# Mutating a minibinder against a PIN family toxin

The target is the PIN family toxin component of a toxin-antitoxin system from Myxococcota.

Target sequence: MLVVLDTSVLVAAWRSRLGASFELIRLLRAGRFEIAVSVPLVVEYESALLRNMSPGQRPSHVTAFVDYLCRVAHKQDVFFLWRPVLNDPNDDMVVELAMASRASAIITHNLRDFVPAAGLGVRVLAPAQFLLHLQGR

Starting binder: MALKKINKKEFEELVKILGGGSKKSSKKIEKLIEKQFKNKESISLETAIKELAEFFGISPESVKRRLAWVLEDYLKAQ

Co-folded model of the target and the binder:
Amino acid sequence: MLVVLDTSVLVAAWRSRLGASFELIRLLRAGRFEIAVSVPLVVEYESALLRNMSPGQRPSHVTAFVDYLCRVAHKQDVFFLWRPVLNDPNDDMVVELAMASRASAIITHNLRDFVPAAGLGVRVLAPAQFLLHLQGR
Amino acid sequence: MALKKINKKEFEELVKILGGGSKKSSKKIEKLIEKQFKNKESISLETAIKELAEFFGISPESVKRRLAWVLEDYLKAQ
């Protein structure tokens, strides 16, 4: 199953080992699902994680993690921009990636920001909802 | 070593590649471009990478890797 992870999922996973977002990263490493990325999305991933480091984390930890994501992900080229449909341009690039890669869903902690994506036929799930899906319900 | 120089249009394209072409950041991008090309028609590739890294808040090595990724995909599509 191919999904797009919104940046909020990575930031939450980076900040807490106890939540659904961290568990999803563990399942990603175990090969239980696949992700799509684009160049702008991984630039945002690295930037956001660098701004949100916890004590004891180093920039090299962020860079290694983002490089790992780039190695395992389906790399989608998104040179053709869609019209803005959301309030935040960073959210628009997530929707564009999901449509271009034919991902099954966008996974995000910010469901409200992606409400218009349902009108484009893109399913949006919270991390906990996606975990239930991977567990077979 | 071939000293690759980057003109204003090429630099604008690199910004779009890394940022996804968002119009929300247009003013910041315009200021960055004006600063780099004031009284210049081109800048070195090395300078371009450093300025992009600072603007996007990532390492210069990451800028290089992401730009190389785009070029590699383009060549494979040929």

All structures here are predicted, and the outcomes come from scoring their interfaces, not from experiments.

## I58V/S62P/R66M

Q: How does the starting binder take I58V/S62P/R66M?

A: This variant scores far below it, with no reliable placement on the target. Originally, binder I58 rests against target V43, E46 and S47, while binder S62 hydrogen-bonds to target E46 and binder R66 forms a salt bridge with target D67. The mutations shrink the first contact, remove both polar groups and put proline in a helix. Any of these could be responsible.

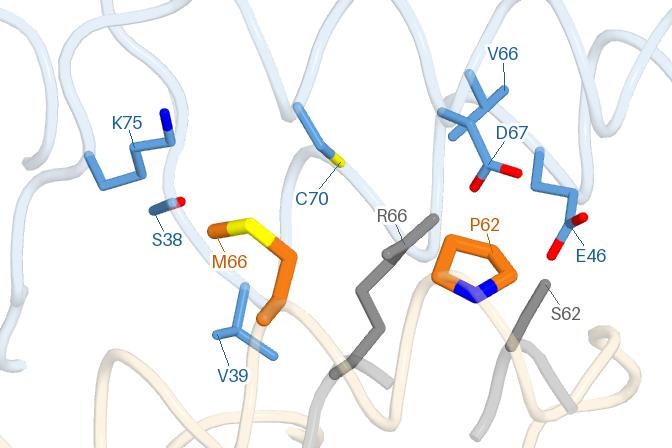
R66M and S62P near target E46 and D67, with old side chains gray, new ones orange and target residues blue. Throughout, dashed lines are the polar contacts of just the one model drawn; only those that persist from model to model count as bonds in the text.

## S22K/S26E/G57Y

Q: What comes of S22K/S26E/G57Y?

A: The variant scores above the start and becomes the working design. Binder G57 only grazes target S47 and L50, whereas tyrosine reaches from this loop to lie against target L50 and R51. Binder K22 also makes fuller contact with target P89 than serine does, and binder position 26 has no lasting contact either way. The added packing probably helps, though no single mutation can take the credit.

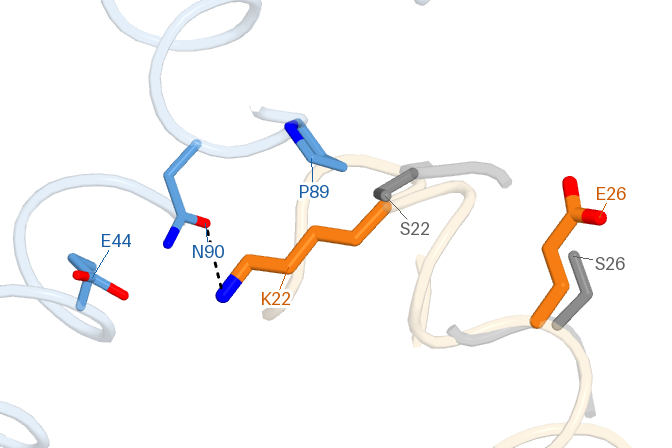
S22K and S26E, shown with target E44, P89 and N90.

## K24F/R65E

Q: How does K24F/R65E compare with the working design?

A: It scores far below, and the model cannot settle on a complex. Binder K24 had leaned on target P89, and binder R65 had paired with target D67. Glutamate at 65 would replace that attraction with repulsion, a plausible cause, although the phenylalanine may also contribute.

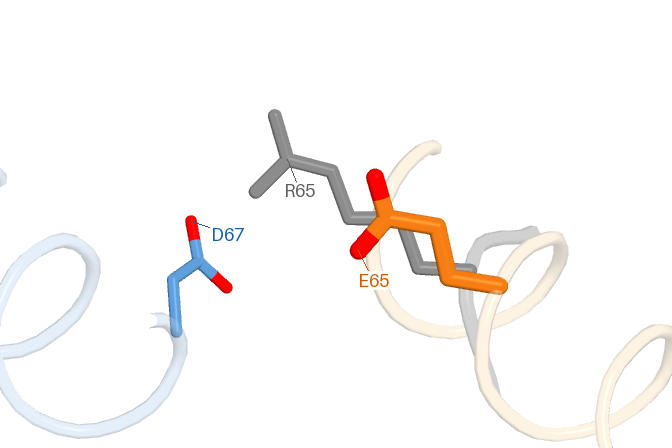
R65E beside target D67.

## W69E

Q: What happens with W69E alone?

A: The score falls far below the working design's, and no dependable pose emerges. Binder W69, on helix 4, covers target V37, S38, V39, V42 and K75. Glutamate offers much less surface and brings a charge to a largely nonpolar patch, suggesting that the broad ring anchors the interface.

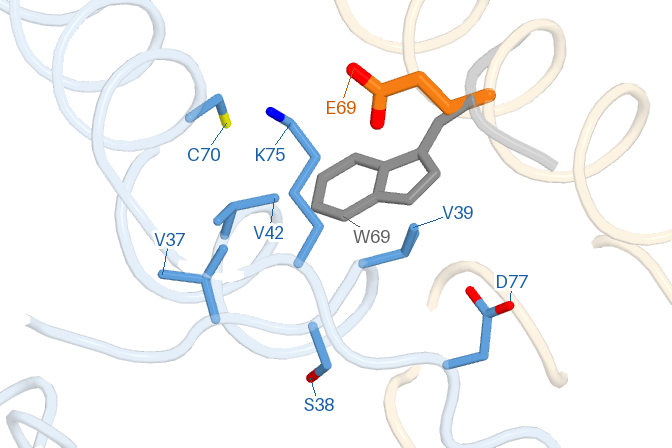
W69E laid onto the earlier pose, among target V37, S38, V39, V42 and K75.

## L18Q/K22H/V70I

Q: Where does L18Q/K22H/V70I land?

A: Far below the working design, with its position on the target uncertain. Beforehand, binder L18 touches target V43, binder K22 meets target P89, and binder V70 sits against target V39 and F79. Polar glutamine may suit the valine poorly, or isoleucine may fit awkwardly, but this variant cannot separate the three effects.

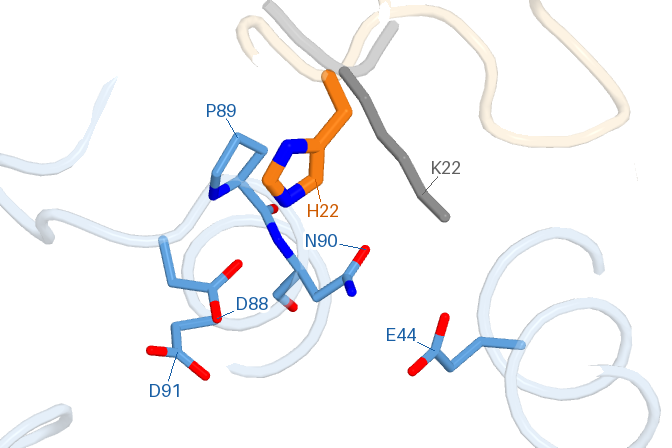
K22H laid onto the earlier pose, near target D88, P89 and D91.

## K23L/K24Y

Q: What does K23L/K24Y do in helix 2?

A: It scores below the working design. Binder K23 sits near the like-charged target R83, while leucine settles against target V43, E44 and M93. Binder position 24 gives up target P89 and only brushes target S47 and R51. The whole binder shifts, and its R66 gains a salt bridge to target E46. Attractive new contacts, it seems, need not make up for a displaced pose.

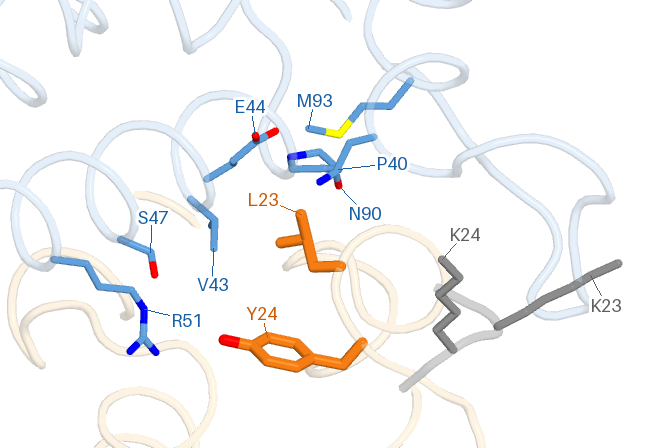
K23L and K24Y near target V43, E44, R51 and M93, with the old binder laid onto the new pose.

## R66Y

Q: How does R66Y fare?

A: It scores above the working design and takes its place. Arginine touches target V42 and forms a salt bridge with target D67. Tyrosine gives up that bridge, but spreads over target V42 and V43 and hydrogen-bonds to target E46. A ring tipped with a hydroxyl seems well matched to valines bordered by an acid, and binder R65 remains available for target D67.

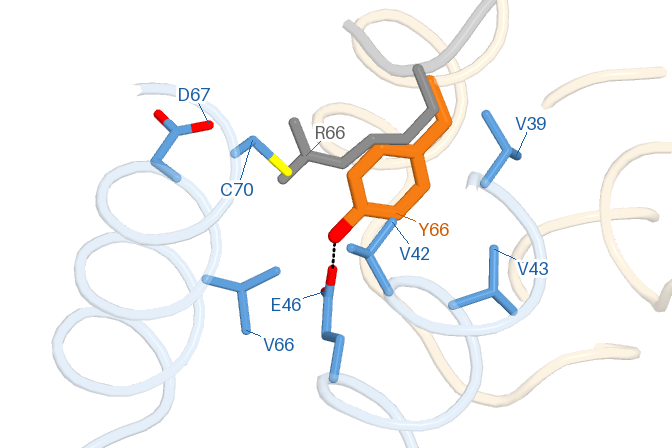
R66Y with target V42, V43, E46 and D67.

## L18M/Y66P/Y74L

Q: What follows from L18M/Y66P/Y74L?

A: The variant scores below the working design. Binder M18 keeps the contact with target V43, but P66 loses the tyrosine's packing and hydrogen bond and may distort helix 4. Binder L74 lets go of target W82. Binder I58 and V70 also lose their contacts with target V43 and V39, respectively, and gains elsewhere, including a salt bridge from binder R65 to target E46, apparently fail to compensate.

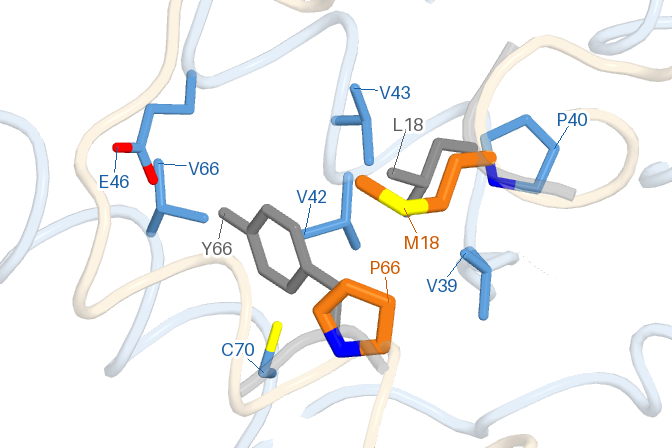
Y66P and L18M near target V39, V42, V43 and E46.

## Y74F

Q: Does Y74F change the score?

A: It scores about level with the working design, which keeps its tyrosine. The binder's ring moves from target W82 to target F79, trading one aromatic partner for another, so the hydroxyl appears dispensable.

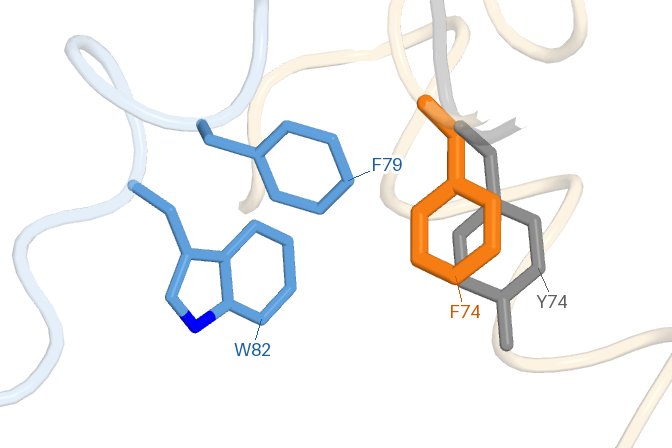
Y74F beside target F79 and W82.

## K23R

Q: What is the effect of K23R?

A: The result is a near tie, and the mutation is not kept. Binder K23 touches target N87, while arginine makes a backbone hydrogen bond with target D91, and binder W69 picks up target C70. The charge is preserved, and the rearranged contacts seem to be worth about the same.

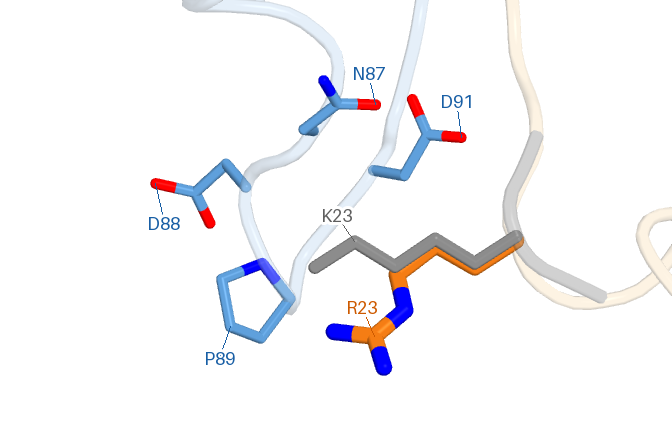
K23R near target N87 and D91.

## Y57G/Y66R

Q: What about Y57G/Y66R, which restores two starting residues?

A: This pair scores below the working design. Binder position 57 loses its packing against target L50 and R51. Binder R66 regains target D67 but gives up target V43 and E46. This agrees with the earlier preference for tyrosine over arginine at 66, while leaving the separate value of Y57 unresolved.

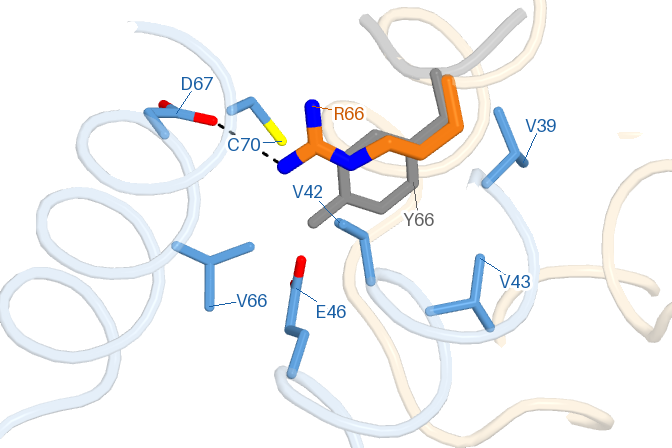
Y66R with target V42, V43, E46 and D67.

## I17H/K24Q

Q: How does I17H/K24Q perform?

A: It scores on a par with the working design, which stays unchanged. Binder I17 skims target V39, P40 and W82, whereas histidine rests against target F79. Binder position 24 loses a faint contact with target D91. Both original residues are only lightly engaged here, which may explain the tolerance.

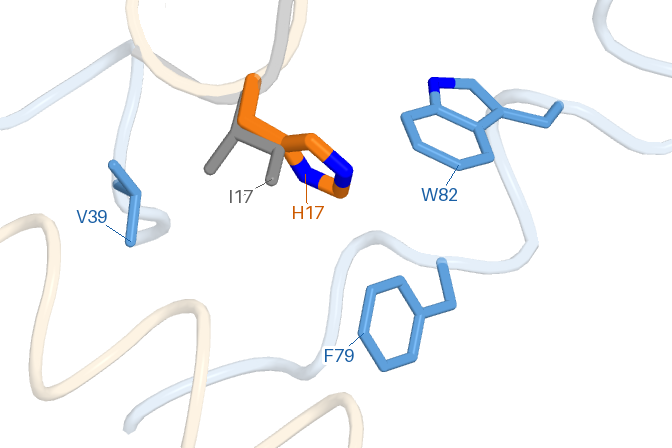
I17H near target V39, F79 and W82.

## S62G

Q: What does S62G do?

A: The score hardly moves, and serine stays. Glycine loses the hydrogen bond to target E46, but binder S59 gains one to the same residue, and binder Y66 adds contact with target V66. The neighbors may be covering for the loss.

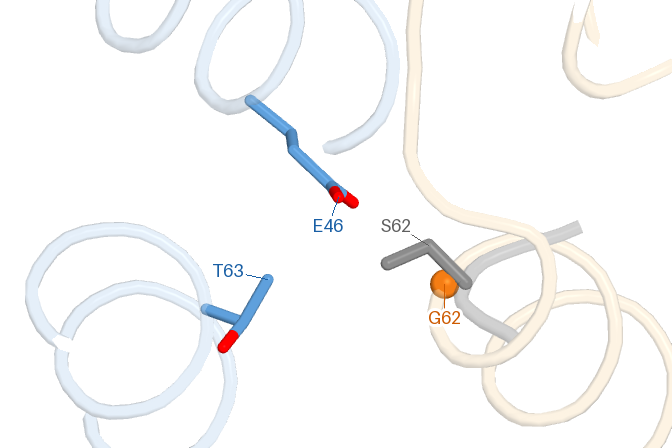
S62G near target E46 and T63.

## G19F/Y66V

Q: Where does G19F/Y66V leave the design?

A: At about the same score, so neither mutation is carried forward. Binder position 19 only grazes target P40, before and after. Valine at binder position 66 exchanges target V42, V43 and E46 for V39. Binder I17 and L18 also close in on target V39, with I17 reaching target V78, while binder V70 loses target V39. This repacking may offset the missing tyrosine.

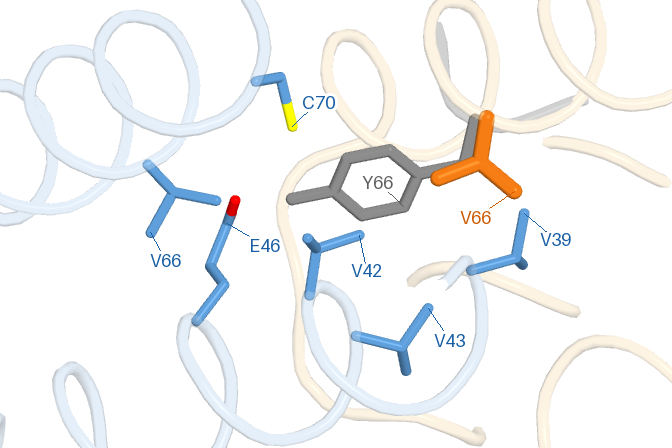
Y66V among target V39, V42, V43 and E46.

## G20D/I58R

Q: How does G20D/I58R turn out?

A: It scores far below the working design and yields no trustworthy arrangement. Binder I58 had nestled against target V43, E46 and S47, where a long, charged arginine may not fit, despite the nearby acid. Aspartate could also strain the loop at binder G20, next to target P40, so the cause remains open.

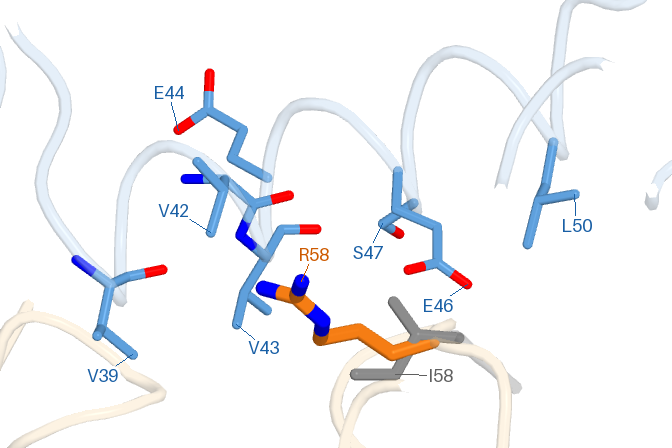
I58R laid onto the earlier pose, near target V43, E46 and S47.

## F56Y/V70L

Q: What is the result of F56Y/V70L?

A: The variant scores above the working design and replaces it. Binder Y56 retains phenylalanine's contact with target V43 and its backbone hydrogen bond to target S47. Binder L70 keeps target V39 and extends to target V78, while binder S59 gains a hydrogen bond to target E46. Leucine's longer reach is a plausible explanation, but neither mutation is tested alone.

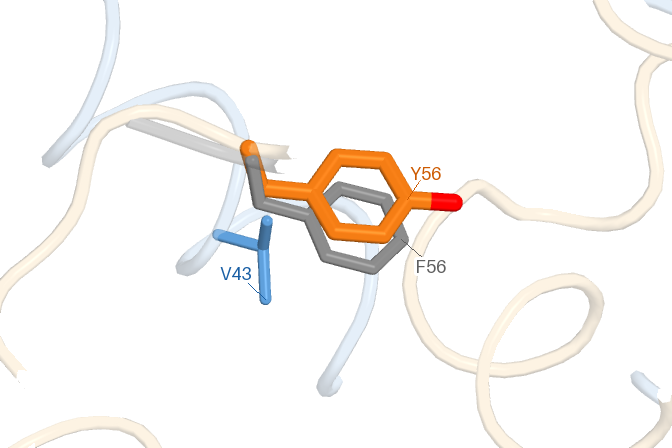
F56Y beside target V43.

## The final design

The best design carries S22K/S26E/F56Y/G57Y/R66Y/V70L. It scores far above the start, and its interface is predicted with confidence.

Final binder: MALKKINKKEFEELVKILGGGKKKSEKKIEKLIEKQFKNKESISLETAIKELAEFYYISPESVKRYLAWLLEDYLKAQ

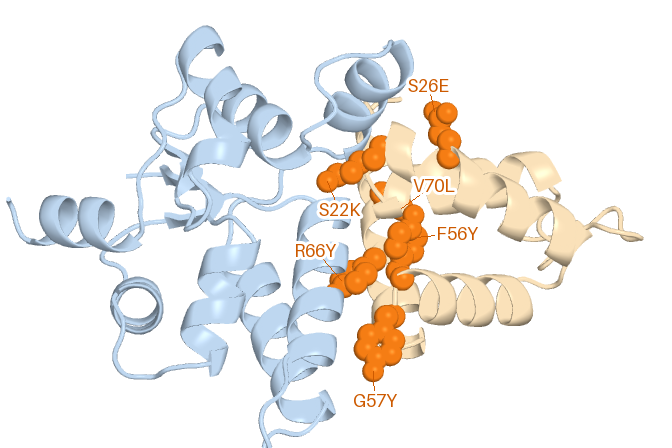
The final complex, with the target pale blue, the binder pale orange and side chains that differ from the start as orange spheres.

## What this target wants

The predictions favor nonpolar cover for the target's valines. Binder W69, the best-supported anchor, supplies a large ring over target V37, V39 and V42, and binder L70 extends the cover to target V78. Hydrophobic side chains at binder positions 18, 56 and 58 surround target V43. At binder position 66, tyrosine outscores arginine, although valine is tolerated alongside G19F.

Around this core, the favored design places binder Y57 against target L50 and R51, binder K22 against target M93, and an aromatic ring at binder position 74 near target F79. Target E46 takes hydrogen bonds from binder S59, S62 and Y66, of which S62 is replaceable, and target D67 pairs with the positive charge of binder R65.

The clearest thing to avoid is glutamate in place of binder W69. On evidence from combined mutations, the predictions also argue against proline in helix 4, an acid at binder position 65, a smaller or charged residue at 58, a polar one at 18, and hydrophobic replacements at 23 and 24 that shift the pose.